The target was a PH_14 domain-containing protein from Spirurina, possibly just one domain of it: MAKEYQFSWKPNIPDALLKGYEFDKYDDESICLECGTFLRVDEYGFFLYWTSEERKDTSVLDLILVWEARRGTFPKDGRVMFELEQHGPRETIEDRTIWLTYGPDLVSVSNYYLVAEDIEVAKIWRNGLNEILRTSKMRHISYTTSLMKKFVSVSQLFKFND

The starting binder was an 85-residue minibinder: SLSPEERKALVELAAELSFNVVVDFFKEHDPNYKPLSKKAQKILRKIFRRIYDERDDSKIMKAIEKLVEEFMKNGLTDETVEKAN

A model of the two together, with the target as the first chain:
């Protein structure tokens, strides 16, 4: 008889992260701003995922790979900077940006930059993501249970049977 | 609703994510972990694609549970992946 998985444990993920938000996104290789990127966190706090309406593709970042979410910085590429200045005051760019650092180890580090329309959204998301990261590192769930919960999240994330 | 092409793309994404989830788990928690051969990697991705192609979510989770139990018992190796195929 297959083992029944009880999901009594469920972290308190802020509604703003569950509902999602449309960020303008760039990374260290970007030469233009990727507008209209809709990002969400799953209900278990395992994944940050997003869609592009034109591609209808889902992209996923496993939050176990994320080191931290910080206040943003200015993009190195002038074309990205120019686009950001068209979307709001230069003085608020850093406060409206969430700087995600991720990678499998401290040598292989990559960055995403998520730009909100206002500072409060960026604060909510930055604080919410960092709380998820802190909580996930302090979990006492057995390794097998944690693995099975990740697969539950994967099966639910895409709704390919709905 | 999803087109057949859209559903296939999501199944492939779920399979790739599941491949990474299980490999990362054993890499982190099994001190004797050795990387799977390229052949075994293709087989494991194929297994997950087959699992997620299932139309019944409870059957998906049963198949994953069985696969995880085998790997927890005998390790994530070329042999255990090939036997699960």
């Amino acid at each position: 008889m297959a083992k029944e998985y009880q999901f009594s444990w469920k972290p308190n993920i802020p509604d703003a992260l569950l509902k999602g938000y449309e960020f303008d996104k760039y990374d260290d290789e970007s030469i233009c701003l990727e507008c209209g990127t809709f990002l969400r966190v799953d209900e278990y706090g395992f994944f940050l995922y997003w869609t592009s309406e034109e591609r209808k593709d889902t992209s996923v970042l496993d939050l176990i790979l994320v080191w931290e979410a910080r206040r943003g910085t200015f993009p190195k590429d002038g074309r990205v900077m120019f686009e950001l200045e068209q979307h709001g005051p230069r003085e608020t760019i850093e406060d409206r940006t969430i700087w995600l650092t991720y990678g499998p180890d401290l040598v292989s580090v990559s960055n995403y930059y998520l730009v909100a329309e206002d500072i409060e959204v960026a604060k909510i998301w930055r604080n919410g993501l960092n709380e998820i990261l802190r909580t996930s590192k302090m979990r006492h769930i057995s390794y097998t249970t944690s693995l099975m919960k990740k697969f539950v999240s994967v099966s639910q994330l895409f709704k390919f049977n709905d | 609703s999803l087109s057949p092409e859209e559903r296939k793309a999501l199944v492939e994404l779920a399979a790739e994510l599941s491949f990474n989830v299980v490999v990362d788990f054993f890499k982190e928690h099994d001190p004797n972990y050795k990387p799977l051969s390229k052949k075994a990697q293709k087989i494991l991705r194929k297994i997950f694609r087959r699992i997620y192609d299932e139309r019944d979510d409870s059957k998906i989770m049963k198949a994953i549970e069985k696969l995880v139990e085998e790997f927890m018992k005998n390790g994530l190796t070329d042999e255990t992946v090939e036997k699960a195929n």

The site centred on the target's helical stretch from Tyr143 to Gln156, with the following loop and nearby strand residues Phe47, Thr58 and Val60. Three binder helices faced it. All structures and outcomes were computed, with nothing measured in a lab. Each design was built on and compared with the incumbent, the best binder so far.

## Design 1: position 72

Methionine 72 to tryptophan replaced a helix 3 residue that only grazed target Thr144. With it in place, the binder was predicted to bind worse. No reliable pose emerged, so the cause was unclear, though a rigid ring may have fitted this edge poorly.

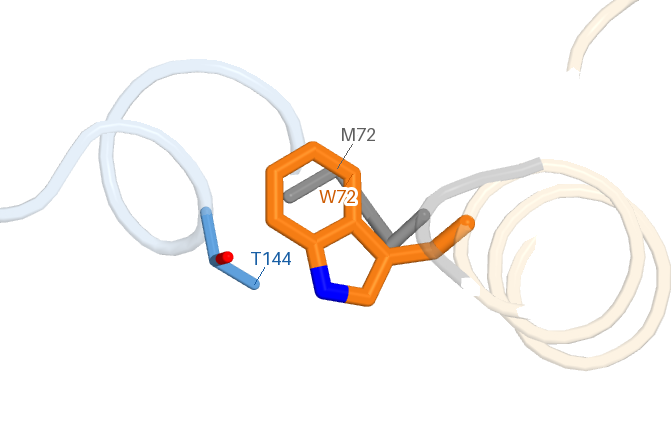
Methionine 72 to tryptophan near Thr144, with the old side chain gray, the new one orange and target residues blue. Only one of the repeated predictions is pictured each time, with dashes for its possible hydrogen bonds; the text goes by what most predictions agree on, which may be fewer bonds.

## Design 2: position 14

Alanine 14 to lysine changed a helix 1 residue resting against target Phe158. The substitution seemed to help predicted binding, and this design became the incumbent.

The lysine lay along target Val154 and hydrogen-bonded to the backbone of Ser155 and Leu157. Its amine probably suited the exposed carbonyls where the target helix ends, outweighing lost contacts with target Phe158 and Phe160.

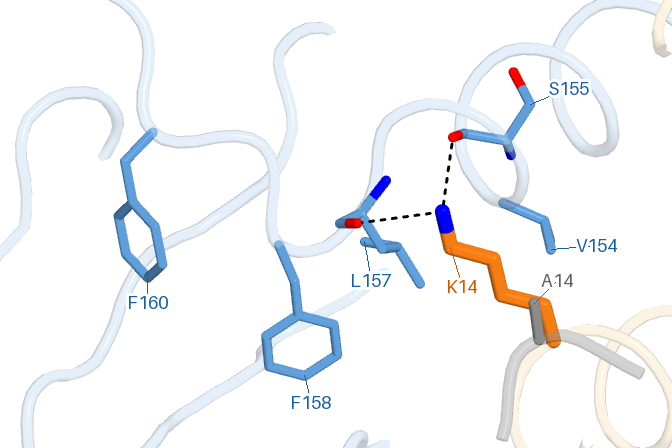
Alanine 14 to lysine, with target Val154, Ser155, Leu157, Phe158 and Phe160.

## Design 3: positions 10 and 25

Leucine 10 to asparagine came with phenylalanine 25 to isoleucine, both in helix 1. The leucine had touched target Phe158, and the phenylalanine Tyr143 and Leu147. I'd call the pair a heavy loser for predicted binding. No placement was dependable, and either substitution could have weakened a hydrophobic contact.

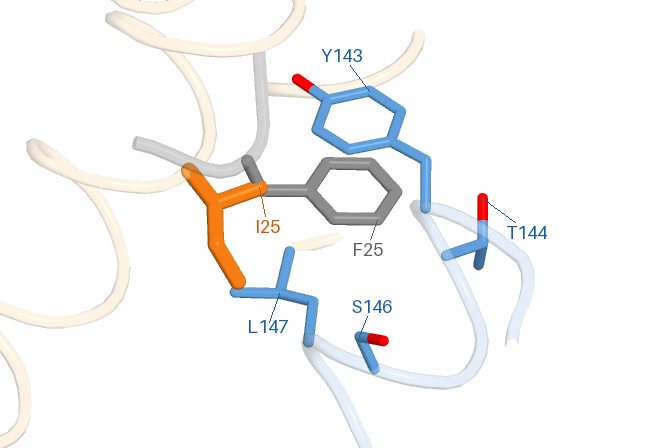
Phenylalanine 25 to isoleucine, with target Tyr143, Thr144, Ser146 and Leu147.

## Design 4: positions 10 and 25

Leucine 10 to aspartate and phenylalanine 25 to valine altered the same contacts with target Phe158, Tyr143 and Leu147. The modelled binder plausibly bound worse, and its pose was uncertain. Both pairs put a polar group at 10 and a helix-disfavoring, beta-branched residue at 25, leaving those effects unseparated.

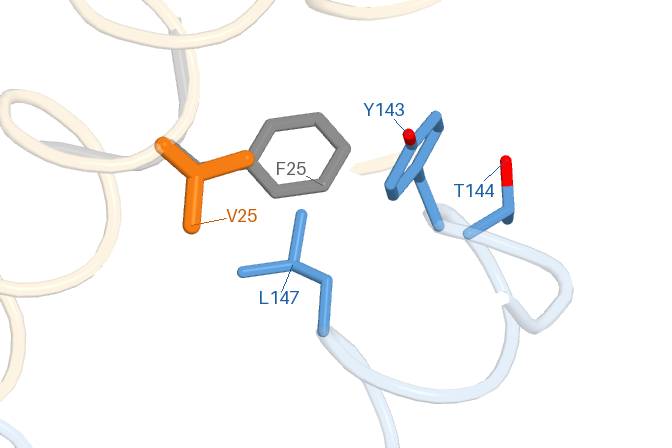
Phenylalanine 25 to valine, overlaid on the earlier pose, with target Tyr143, Thr144 and Leu147.

## Design 5: position 65

Glutamate 65 to alanine shortened a helix 3 side chain lying against target Met148. This seemed to hurt predicted binding. Alanine still reached Met148, so the contacts did not explain the decline.

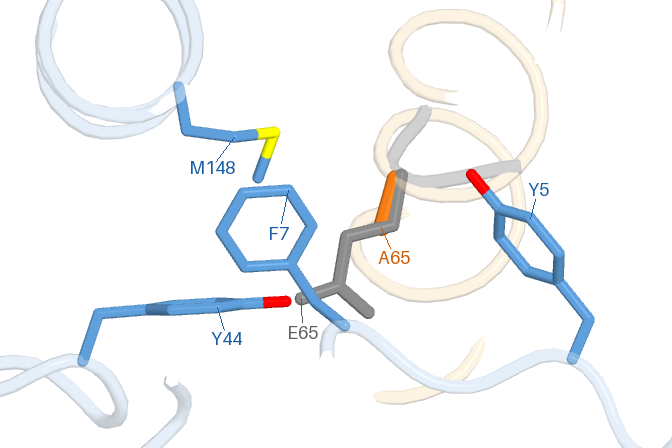
Glutamate 65 to alanine, with the old binder overlaid on the new pose, and target Tyr5, Phe7, Tyr44 and Met148.

## Design 6: positions 18 and 65

Serine 18 to histidine, in helix 1, accompanied glutamate 65 to aspartate. The old residues had met target Phe151 and Met148, respectively. I'd call this a major loss in predicted binding. Without a trustworthy pose, crowding by histidine and aspartate's shorter reach both remained conjectures.

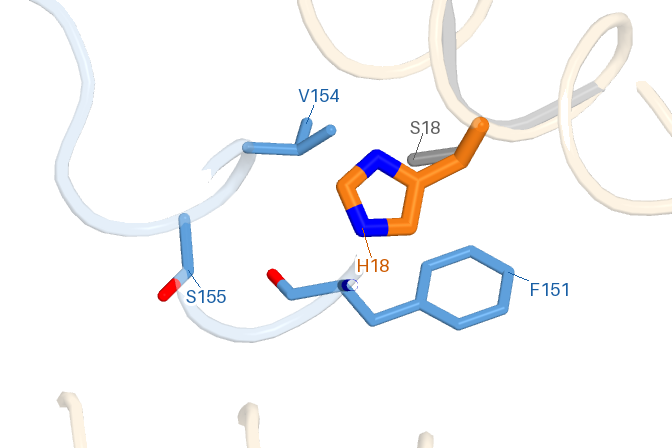
Serine 18 to histidine, overlaid on the earlier pose, with target Phe151, Val154 and Ser155.

## Design 7: positions 13 and 14

Leucine 13 to phenylalanine and lysine 14 to tyrosine changed helix 1 neighbors. The leucine had touched target Phe158, while the lysine met Val154 and bonded to the target backbone. With both in place, the binder was expected to bind far worse. It found no convincing pose; losing the lysine's amine was a plausible contributor.

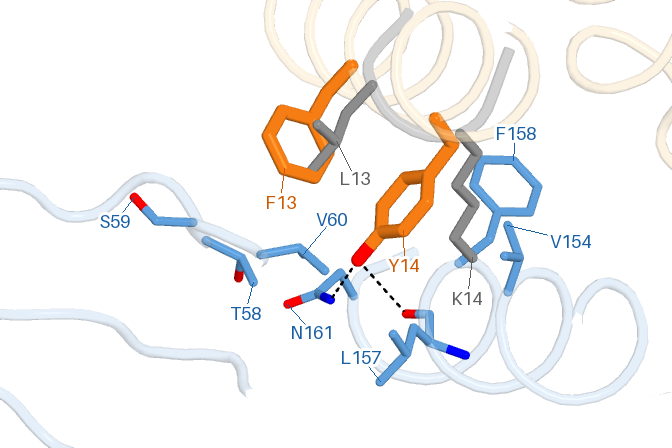
Leucine 13 to phenylalanine and lysine 14 to tyrosine, with target Thr58, Val60, Val154, Leu157 and Phe158.

## Design 8: positions 13 and 18

Leucine 13 to valine and serine 18 to lysine replaced contacts with target Phe158 and Phe151, respectively. Together they seemed to hurt predicted binding badly. The pose was unresolved. Lysine, like histidine earlier, may have been too large at 18, though neither was tested alone.

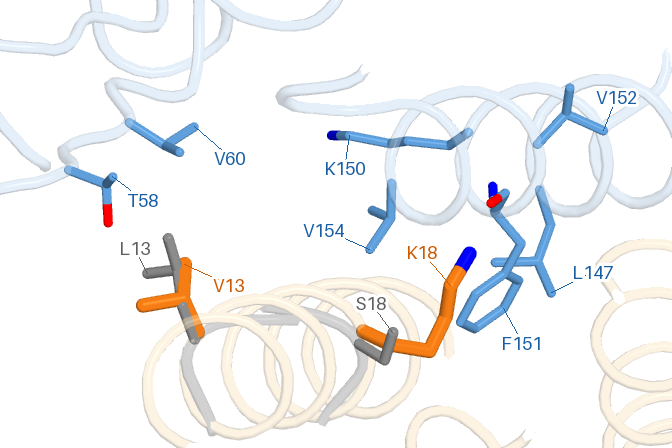
Leucine 13 to valine and serine 18 to lysine, overlaid on the earlier pose, with target Thr58, Val60, Phe151 and Val154.

## Design 9: positions 14 and 72

Lysine 14 to leucine was paired with methionine 72 to tyrosine. The lysine had bonded to the backbone of target Ser155 and Leu157, and the methionine had brushed Thr144. I'd call the pair a big loser for modelled binding. No reliable pose resulted. Leucine cannot make those bonds, but a ring at 72 had also fared poorly before.

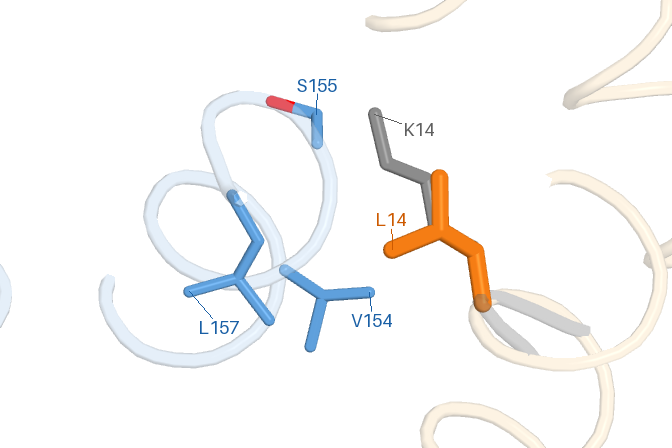
Lysine 14 to leucine, overlaid on the earlier pose, with target Val154, Ser155 and Leu157.

## Design 10: positions 18 and 57

Serine 18 to alanine, beside target Phe151, came with aspartate 57 to asparagine, at a helix 3 salt bridge to target Lys159. The binder was predicted to bind about the same, and the incumbent stayed.

Alanine kept the Phe151 contact, while asparagine only skimmed Ser155 and Lys159. The pose moved, and binder Lys14 lost its backbone bonds. New contacts may have compensated, including a salt bridge from binder Glu65 to target Lys10.

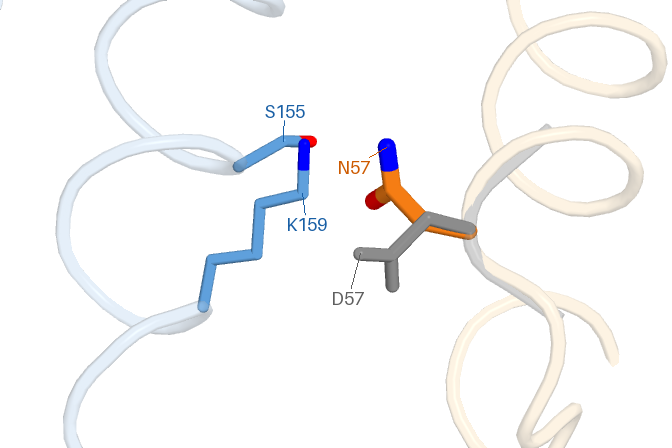
Aspartate 57 to asparagine, with the old binder overlaid on the new pose, and target Ser155 and Lys159.

## Design 11: positions 25 and 48

Phenylalanine 25 to aspartate accompanied phenylalanine 48 to tryptophan. The first ring had touched target Tyr143 and Leu147, and the second, in helix 2, Phe151. The pair seemed to help predicted binding, and both substitutions entered the incumbent.

Aspartate retained only Leu147, while tryptophan stayed against Phe151. Binder Leu17, Tyr52 and Met72 gained contacts with target Phe47, Val154 and Thr144, respectively. The larger ring may have improved the fit, but its contribution was not isolated.

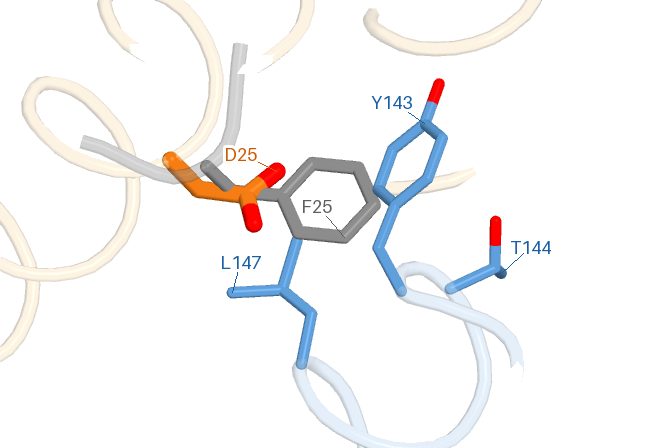
Phenylalanine 25 to aspartate, with target Tyr143, Thr144 and Leu147.

## Design 12: positions 18 and 25

Serine 18 to alanine was combined with aspartate 25 to tyrosine, at contacts with target Phe151 and Leu147, respectively. I'd call the pair a big winner for predicted binding, and both were carried forward.

Tyrosine reached Tyr143 as well as Leu147, and alanine remained against Phe151. Binder Val22 also met Phe151, and binder Tyr52 hydrogen-bonded to its backbone. A restored ring and a small, helix-favoring residue plausibly allowed closer packing, though neither could take sole credit.

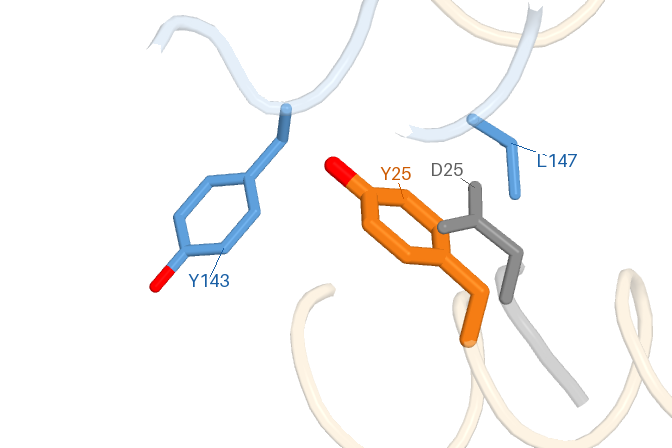
Aspartate 25 to tyrosine, with target Tyr143 and Leu147.

## Design 13: positions 17 and 22

Leucine 17 to lysine and valine 22 to tyrosine both altered helix 1. The leucine had nestled among target Phe47, Val60 and Val154, and the valine against Phe151. The modelled binder bound far worse.

In a shifted pose, the new lysine touched only target Leu157, while tyrosine kept Phe151. Binder Lys14 lost its bond to Leu157. The hydrophobic patch probably could not accommodate a charge, although the tyrosine may also have interfered.

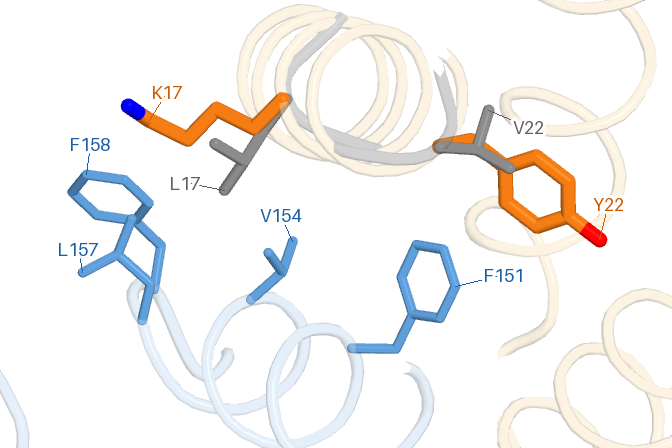
Leucine 17 to lysine and valine 22 to tyrosine, with the old binder overlaid on the new pose, and target Phe151, Val154, Leu157 and Phe158.

## Design 14: positions 29 and 64

Histidine 29 to phenylalanine came with isoleucine 64 to tyrosine. The helix 1 histidine had touched target Tyr143, and the helix 3 isoleucine Phe151 and Val152. The pair seemed to hurt predicted binding severely.

Both new residues kept those partners, and tyrosine added target Met148 and a backbone hydrogen bond to Val152. However, binder Leu17 and Val21 lost target Phe47, so the added bulk may have pried helix 1 away from it.

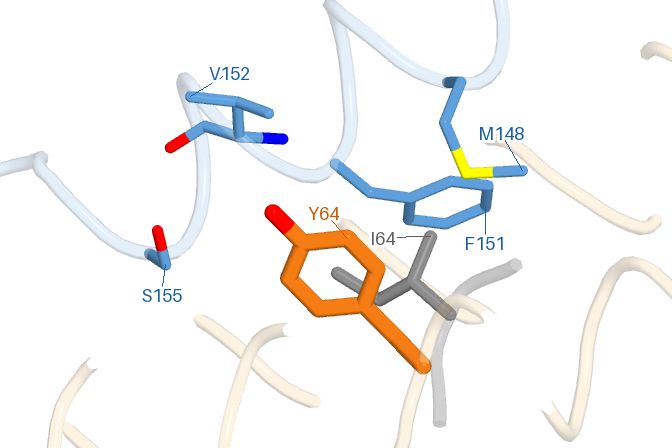
Isoleucine 64 to tyrosine, with target Met148, Phe151, Val152 and Ser155.

## Design 15: positions 13 and 22

Leucine 13 to glutamate and valine 22 to isoleucine replaced contacts with target Thr58 and Phe151, respectively. I'd call this a large setback for predicted binding.

Isoleucine added Val154, but glutamate found no consistent partner. The binder shifted, and its Leu17 lost target Phe47 and Val60. Leucine 13 may have helped seat helix 1, since every replacement fared badly, though always alongside another substitution.

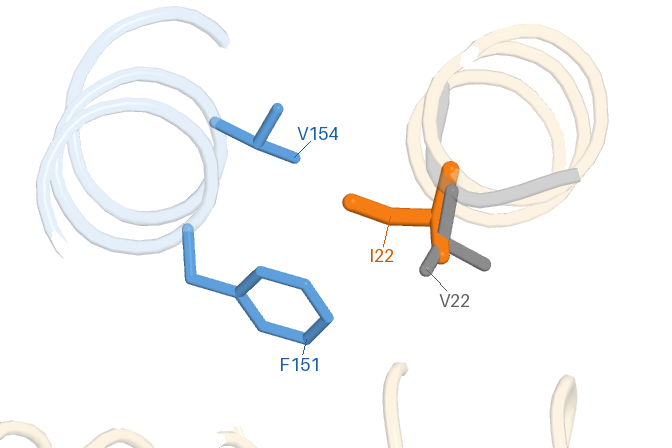
Valine 22 to isoleucine, with the old binder overlaid on the new pose, and target Phe151 and Val154.

## The resulting binder

Design 12 was the best overall, with a confidently modelled interface and predicted binding far better than the start. It carried alanine 14 to lysine, serine 18 to alanine, phenylalanine 25 to tyrosine and phenylalanine 48 to tryptophan.

Its sequence was: SLSPEERKALVELKAELAFNVVVDYFKEHDPNYKPLSKKAQKILRKIWRRIYDERDDSKIMKAIEKLVEEFMKNGLTDETVEKAN

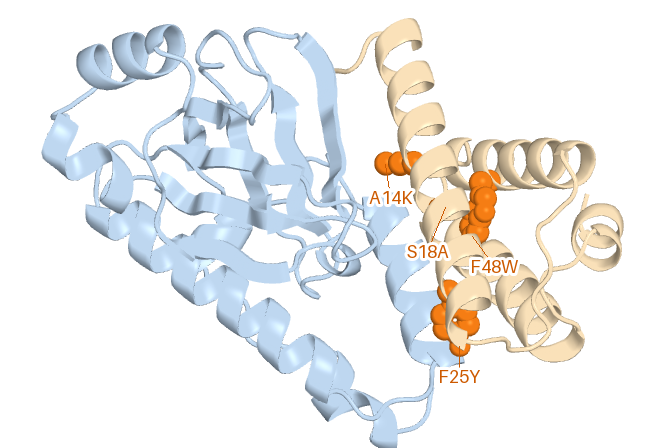
The final complex, with the target pale blue, the binder pale orange and side chains differing from the start as orange spheres.

## What the target wanted

The predictions favored enclosing target Phe151 with a small residue at binder position 18, aliphatic residues at 21, 22, 64 and 68, and tryptophan at 48. They also favored leucines at 10, 13 and 17, facing the target's loop and strands, and tyrosine at 25 against Tyr143 and Leu147. Lysine at 14, bonding to the target backbone, was the only gain shown by a single substitution.

Single substitutions argued against tryptophan at 72 and alanine at 65. With less certainty, paired ones argued against polar residues at 10, 13 and 17 and extra bulk at 18, 22 and 64. Added local contacts brought no predicted benefit when helix 1 lost its hold on target Phe47.